User: My target is P53 and DNA damage-regulated protein 1 from Trypanosomatidae, possibly just one domain of it.

Target sequence: MEKDLDAERANIEIAAEEVAEAKQYLIDLDRRKNQYREARRKILSTQPEEDLWILSGGSTFVSCELSHSDTLKYFEWRLQQCDNEIEEAREDLKLKVAALAELEGADSALARLYEGFKLKEMP

Starting 65-residue minibinder: QFFDEDFGLFLYPRGGIEPALREVLKRLKSRKLSDEKRERATQRVVENLREFRPNKPINVLTVSL

Folding the sequences together gives this model.
Amino acid sequence: MEKDLDAERANIEIAAEEVAEAKQYLIDLDRRKNQYREARRKILSTQPEEDLWILSGGSTFVSCELSHSDTLKYFEWRLQQCDNEIEEAREDLKLKVAALAELEGADSALARLYEGFKLKEMP
Amino acid sequence: QFFDEDFGLFLYPRGGIEPALREVLKRLKSRKLSDEKRERATQRVVENLREFRPNKPINVLTVSL
């Protein structure tokens, strides 16, 4: 019935939104990685006697007493975590694209089956 | 430019820490976040620092303009 096809198309729309969200998440991760890379570059060019302050939430600063060496190691560690997250997000995107493609194929198969069996139950 | 939620790097000389941070905030266009989002972003930074170096003192300072 037409309502079953509408429900299947709603599922396709949900899966498509999940793909779009996964793509946006990758964009955000890449931006974050670039920011960590720039921060490390700045730290490499600065004097070791300064304290690290990290801005969070637009108005809150968090500090930790880290040596210049530890500050560099912190950002190197964060860059590796970003790389790991990006790799995982790419795999997640692949799975969501595959799931969307399977739903789109099933919807087309269902529509062709319905067209092939245009039989109405007659009173 | 750094993400407001997770990261902004600032290196400050000794003394006058709060006025220096106010000057940095004046230079940055920061989006206003809900109190809940601000708390989560701060918690993530604190957790990252604790995972990196457990038992190092962590200071949190909120600055208003």
């Amino acid at each position: 019935m037409e309502k079953d096809l509408d429900a299947e198309r709603a599922n396709i729309e949900i899966a498509a939104e999940e793909v779009a969200e996964a793509k946006q998440y990758l964009i955000d991760l890449d931006r974050r990685k670039n920011q960590y890379r720039e921060a490390r570059r700045k730290i490499l060019s600065t004097q070791p006697e300064e304290d690290l302050w990290i801005l969070s939430g637009g108005s809150t600063f968090v500090s930790c007493e880290l040596s210049h060496s530890d500050t560099l190691k912190y950002f190197e560690w964060r860059l590796q975590q970003c790389d790991n997250e990006i790799e995982e997000a790419r795999e997640d995107l692949k799975l969501k694209v595959a799931a969307l493609a399977e739903l789109e194929g099933a919807d087309s198969a269902l529509a062709r089956l319905y067209e092939g069996f245009k039989l109405k139950e007659m009173p | 430019q750094f993400f407001d939620e997770d990261f902004g790097l600032f290196l400050y000389p000794r003394g006058g820490i709060e006025p220096a941070l106010r000057e940095v905030l004046k230079r940055l266009k920061s989006r206003k976040l809900s109190d809940e989002k601000r708390e989560r972003a701060t918690q993530r930074v604190v957790e990252n620092l604790r995972e990196f170096r457990p038992n190092k003192p962590i200071n949190v300072l909120t600055v208003s303009l």

What is the site like?

Model: The target offers strands spanning W53 to C64, whose edges can pair with a binder's backbone, and neighbouring helices with aromatic and charged side chains. All structures and binding outcomes here are a model's predictions, not laboratory measurements. Each round mutates the parent sequence, meaning the best binder so far.

User: What do E5S, L11H, S30L and L49Y do?

Model: The model finds this variant more likely to bind, so it becomes the parent sequence. In the binder's second helix, Y49 keeps leucine's contacts with target I54, C64 and Y74 and adds V62 and L66, suggesting that the ring fills this hydrophobic patch better. Binder L30 gains target L55, H11 packs against target L52, and S5 only grazes the target. No single mutation can take the credit.

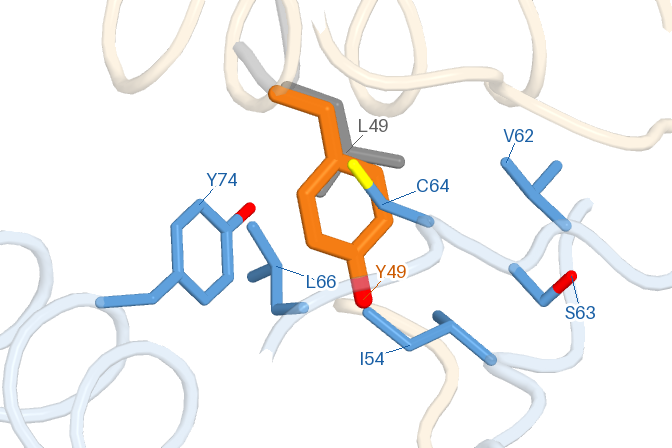
L49Y is shown with the old side chain gray, the new one orange, and target residues including I54, V62, L66 and Y74 blue. In every panel, a dashed line is a polar contact in that particular model; the text follows the consensus of the predictions, so the two can differ.

User: What about F3Y and L21V?

Model: Binding becomes far less likely by the model. In the parent, loop residue F3 touches target A39, and first-helix L21 lies against target W53 and F61. The variant has no reliable pose, so an awkward hydroxyl or valine's shorter reach are only guesses.

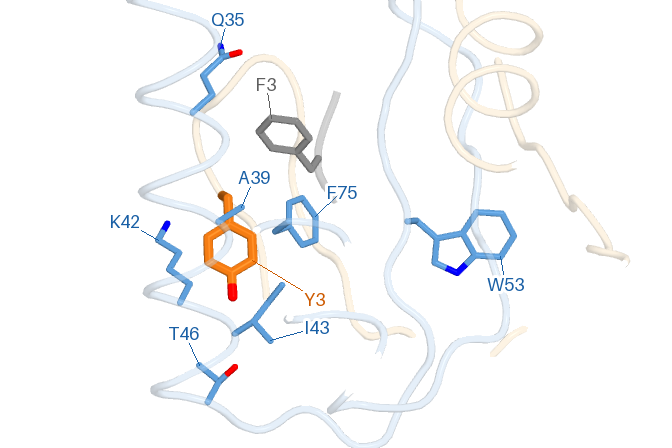
F3Y is laid onto the parent's pose near target Q35, A39 and I43.

User: And N48T, Y49L and N59R?

Model: This design is less likely to bind, by the model. Binder L49 keeps target C64 and Y74 but loses I54, V62 and L66. Binder T48 gains a hydrogen bond to target Y74, while R59, in the second strand, loses one to target E65. Thinner packing at 49 plausibly contributes.

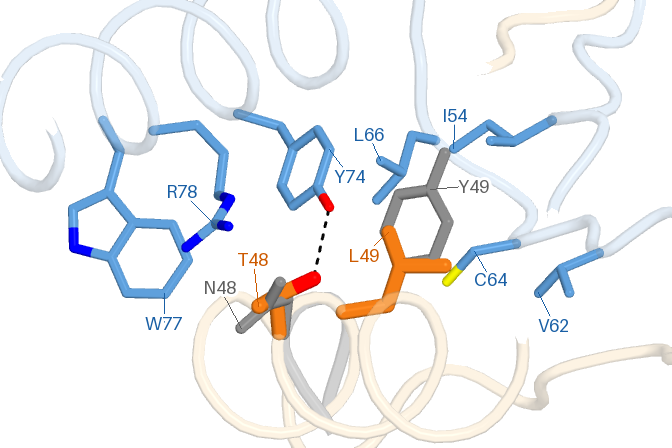
Y49L and N48T appear with target I54, V62, L66 and Y74.

User: How do S5E, F10E and H11L fare?

Model: They make predicted binding more likely and are carried forward. Where H11 touched target L52, the restored first-strand leucine sits among target A39, I43, I54 and F75, a nonpolar pocket that probably suits it. Binder E10 pairs its backbone with target L55, whereas F10 paired with target W53, suggesting that the strand slides along. Restored E5 forms a salt bridge with target R32.

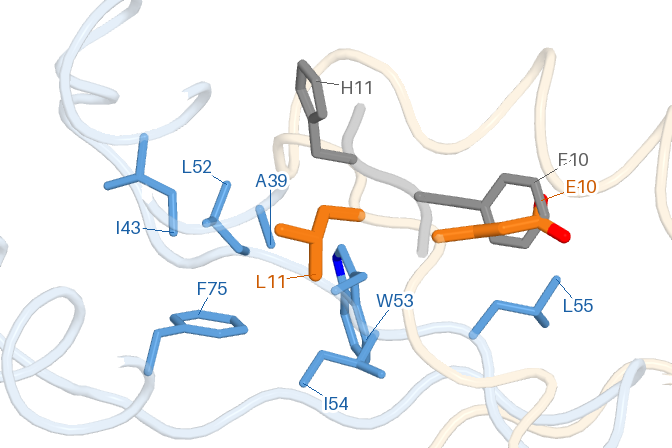
H11L and F10E are shown near target I43, I54, L55 and F75, with the old binder laid onto the new pose.

User: What happens with G8I, R27V and N48Y?

Model: The model rates this variant much less likely to bind and cannot place it confidently. The parent's G8 and R27 only brush target L55, while its N48 rests against target Y74, W77 and R78. Tyrosine might crowd that spot, or the loop might need glycine's flexibility.

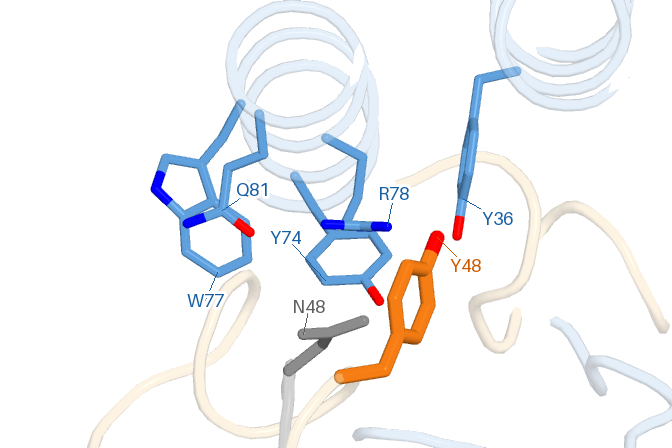
N48Y is overlaid on the parent's pose beside target Y74, W77 and R78.

User: What of F7Y, N48L and F52W?

Model: Together they leave the design far less likely to bind in the model. In the second helix, W52 loses phenylalanine's contacts with target L66 and D70, and L48 loses target Y74. Binder Y7 still touches target G57 and G58. The larger ring at 52 may fit poorly against the target helix.

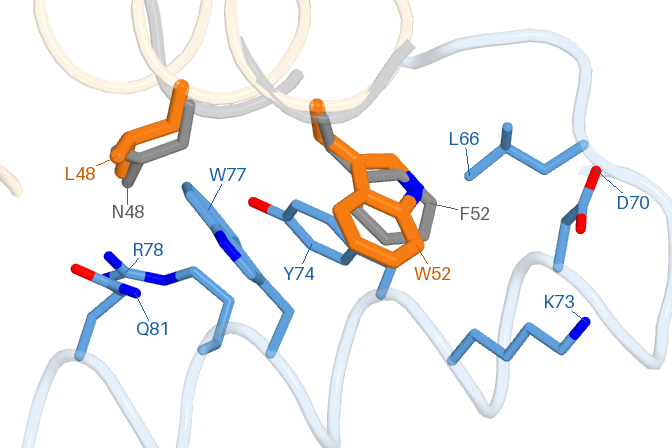
F52W and N48L are drawn with target L66, D70, Y74 and W77.

User: And G15R, T42H, E51D and P57K?

Model: The predicted chance of binding drops sharply. Second-helix H42 loses threonine's hydrogen bond to target S56, and loop residue K57 loses proline's backbone bond to target E65. Binder D51 keeps target W77, and R15 gains a salt bridge with target E50, which apparently cannot offset the losses.

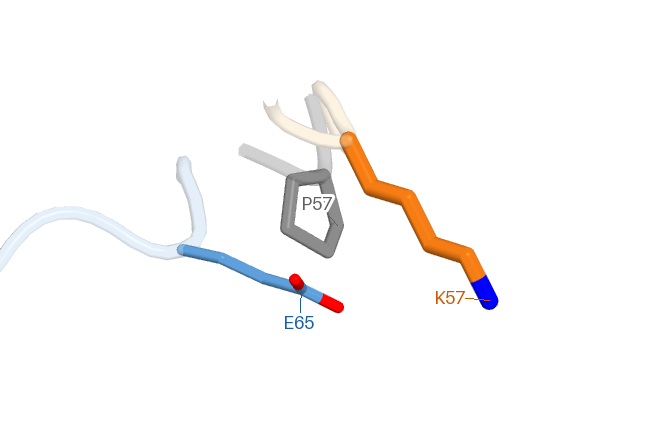
P57K is shown beside target E65.

User: How about L9E, L11E, L28Y and V63N?

Model: By the model, binding is far less likely, and no dependable pose emerges. The parent's L9 covers target Q35 and Y36, and its L11 fills the nonpolar pocket, so burying glutamates there is probably costly. Changing binder L28 and V63 may also disturb their respective packing against target S59 and F61.

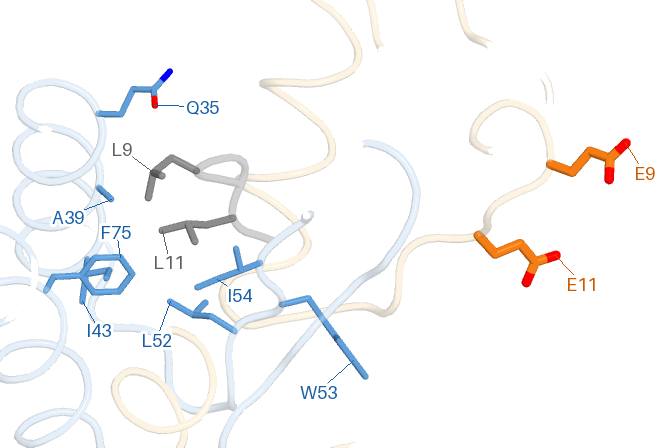
L11E and L9E are laid onto the parent's pose near target Q35, I43, I54 and F75.

User: What do L11F, I17V and N59R give?

Model: They give a design the model considers less likely to bind. The pose shifts, and F11 lies against target P48 and L52, outside leucine's pocket, perhaps because of its bulk. The shorter V17 in the first helix keeps target W53 but loses F61. Binder R59 retains backbone pairing with target S63 but loses asparagine's additional hydrogen bond there.

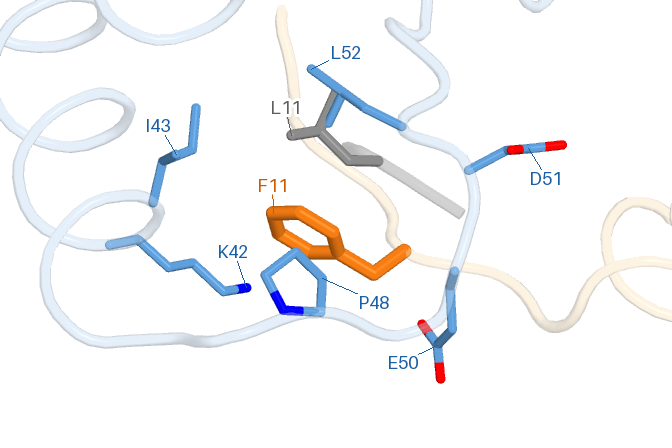
L11F appears near target I43, P48 and L52, with the old binder laid onto the new pose.

User: What about G15S and R22P?

Model: With this pair the design is more likely to bind, by the model, and becomes the parent sequence. Near the start of the first helix, G15 hardly reached target E50, whereas serine hydrogen-bonds to it through both backbone and side chain, plausibly anchoring the helix. Binder position 22 has no steady target contact before or after, though proline could act through helix shape.

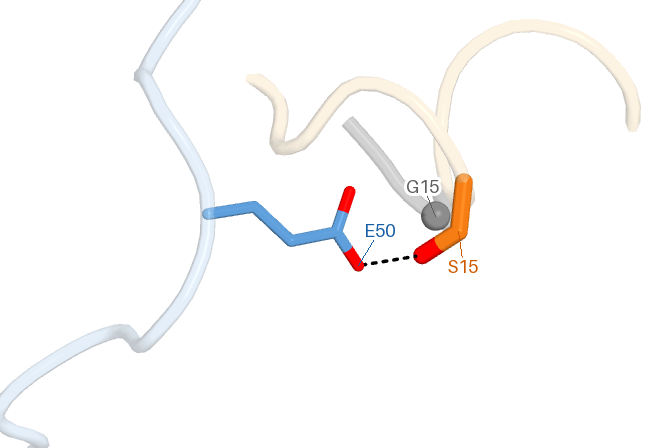
G15S is shown beside target E50.

User: And P13V, N48T, Y49L and L61R?

Model: The model makes this one much less likely to bind. In a shifted pose, L49 retains only target C64 and Y74, and loop residue V13 leaves target E50. Binder R61 pairs with target S63 instead of F61, while T48 keeps asparagine's partners. Lost packing and altered strand pairing may both matter.

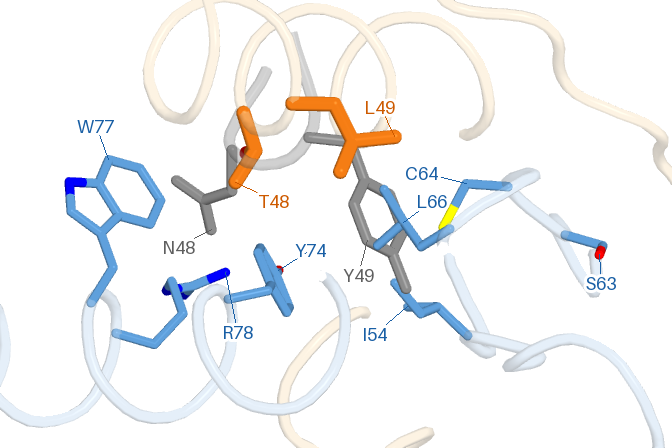
Y49L and N48T are drawn among target I54, C64, L66 and Y74.

User: How do D6P and K56A compare?

Model: Predicted binding is about as likely as before, so the parent sequence stays. Both are loop positions. Binder D6 only grazed target R32 and Q35, and proline makes no steady contact. Binder A56 merely brushes target L66, where lysine packed. Neither original side chain seems essential.

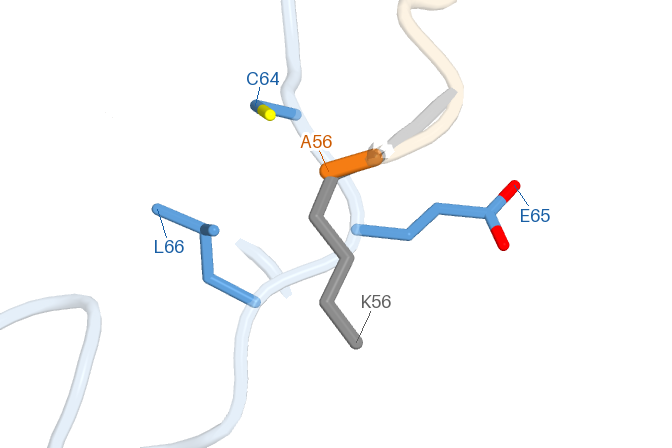
K56A appears with target C64, E65 and L66.

User: What happens with E10D, L11F and N59R?

Model: The modelled likelihood of binding falls. Binder D10 keeps its backbone bond to target L55 but loses the packing. F11 stays by target I43 and I54, adding A39, K42 and L52 but missing F75. Binder R59 trades side-chain hydrogen bonds with target S63 and E65 for a salt bridge to D51. These mixed changes offer no clear cause.

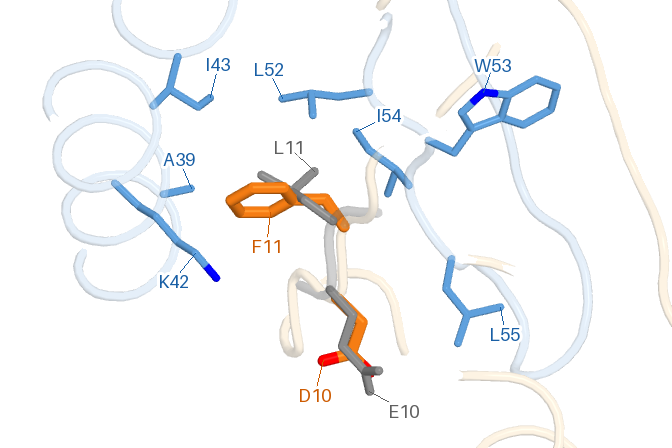
L11F and E10D are shown near target I43, L52, I54 and L55.

User: And E10Q, L11F, R53P and I58E?

Model: This variant is far less likely to bind, according to the model, and its pose is uncertain. Proline cannot make the salt bridge from binder loop residue R53 to target D70, and the changes at 10 and 11 may unsettle the first strand. Binder I58 had little target contact to lose.

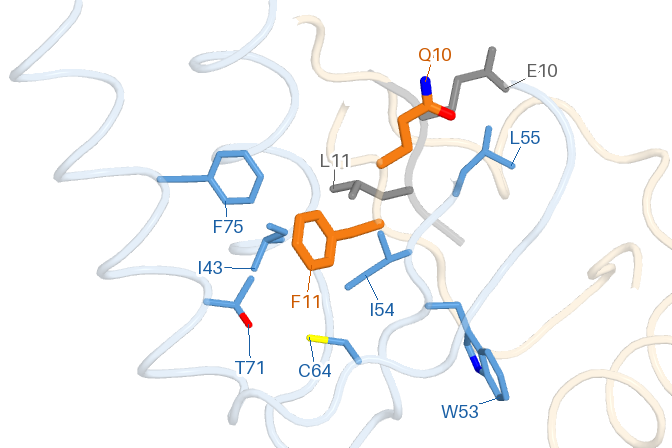
L11F and E10Q are drawn with target I43, I54, L55 and F75.

User: What do F52N and N59R do?

Model: They make binding much less likely in the model, leaving no trustworthy pose. The parent's F52 spans target L66, D70, K73, Y74 and W77, a surface that small, polar asparagine probably cannot cover. Other variants with N59R keep a pose, which points toward F52N without isolating it.

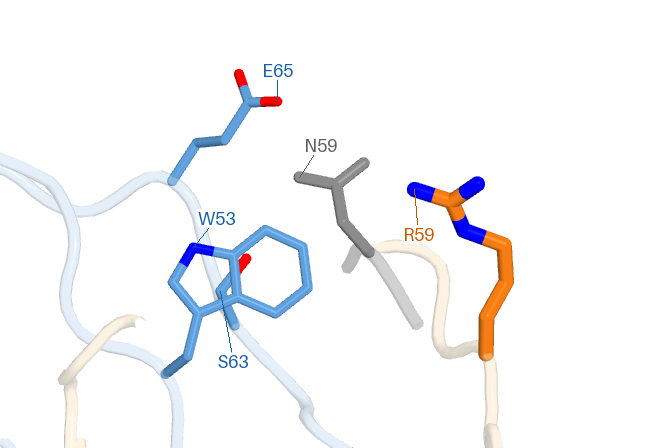
N59R is overlaid on the parent's pose near target W53, S63 and E65.

User: How about R14M, T42L, N48Q and V63S?

Model: The model judges the result less likely to bind. Binder L42 lacks threonine's hydroxyl and bonds to target S56 through backbone instead. Q48 loses target Y74, and binder S63 keeps its pairing with target S59 but not valine's packing. M14 preserves arginine's contacts with target E50 and W53. Several small losses may add up.

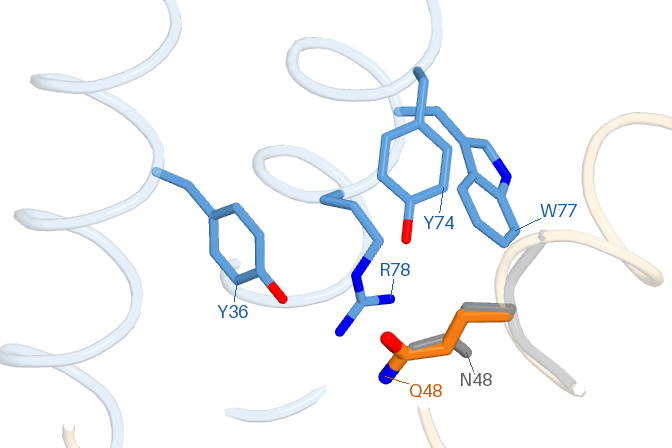
N48Q appears beside target Y74, W77 and R78.

User: What of Y12R, I17V and K56L?

Model: Predicted binding becomes far less likely. First-strand Y12 paired with target W53 and covered L55 and F61. In a shifted pose, arginine pairs with target D51 and leans on W53. Binder V17 also loses target F61, while L56 adds target C64. Losing the tyrosine's hydrophobic packing may let the strand slip.

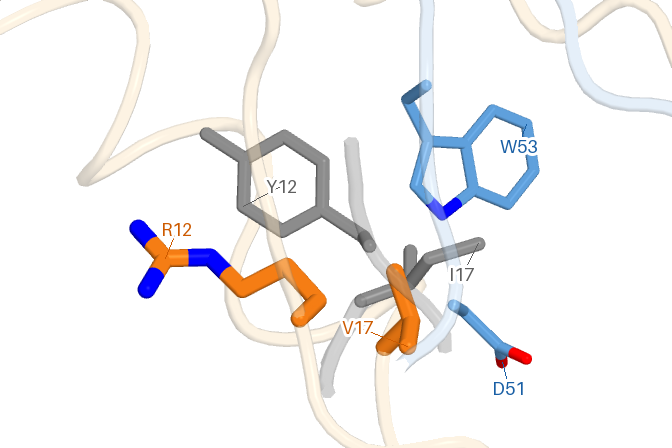
Y12R and I17V are shown near target D51 and W53, with the old binder laid onto the new pose.

User: And P13V, Y49L, N59R and L61R?

Model: By the model, this design is much less likely to bind. Binder L49 again holds only target C64 and Y74, and V13 touches target P48 instead of E50. Both arginines lose packing against target W53, though R59 gains a salt bridge with target D51. Binder E10 also loses target L55, suggesting that both strands are disturbed.

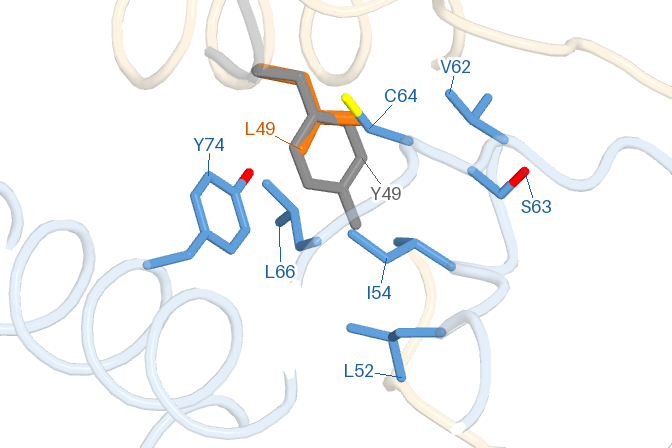
Y49L is drawn among target I54, V62, C64, L66 and Y74.

User: Which design is best overall?

Model: The best comes from the G15S and R22P round and also carries F10E, S30L and L49Y. The model rates it far more likely to bind than the start, with a confident interface.

Final sequence: QFFDEDFGLELYPRSGIEPALPEVLKRLKLRKLSDEKRERATQRVVENYREFRPNKPINVLTVSL

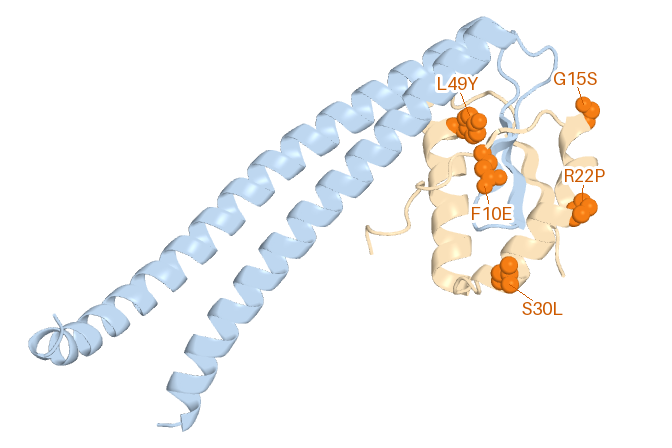
The whole final complex shows the target in pale blue and the binder in pale orange, with side chains that differ from the start as orange spheres.

User: What does this target want from a binder?

Model: The predictions favor backbone pairing along both strand edges: binder positions 10 and 12 with target L55 and W53, and binder 59, 61 and 63 with target S63, F61 and S59.

Around that frame, they favor well-sized hydrophobic side chains. Binder L11 fits against target I43, I54 and F75, while binder Y12, I17 and L61 cover the face formed by target W53, L55 and F61. Binder Y49 and F52 put aromatic rings against target L66 and Y74. Compact polar residues supply hydrogen bonds: S15 to target E50, T42 to target S56, and N59 to target S63 and E65. Binder loop positions 6 and 56 appear tolerant.

The predictions disfavor variants with charges at binder 9, 11, 12 or 61, phenylalanine at 11, leucine at 49, tryptophan or asparagine at 52, or arginine at 59. Because the mutations come in groups, each preference is an inference, but designs that gain a salt bridge while giving up this packing or these hydrogen bonds repeatedly fare worse in the model.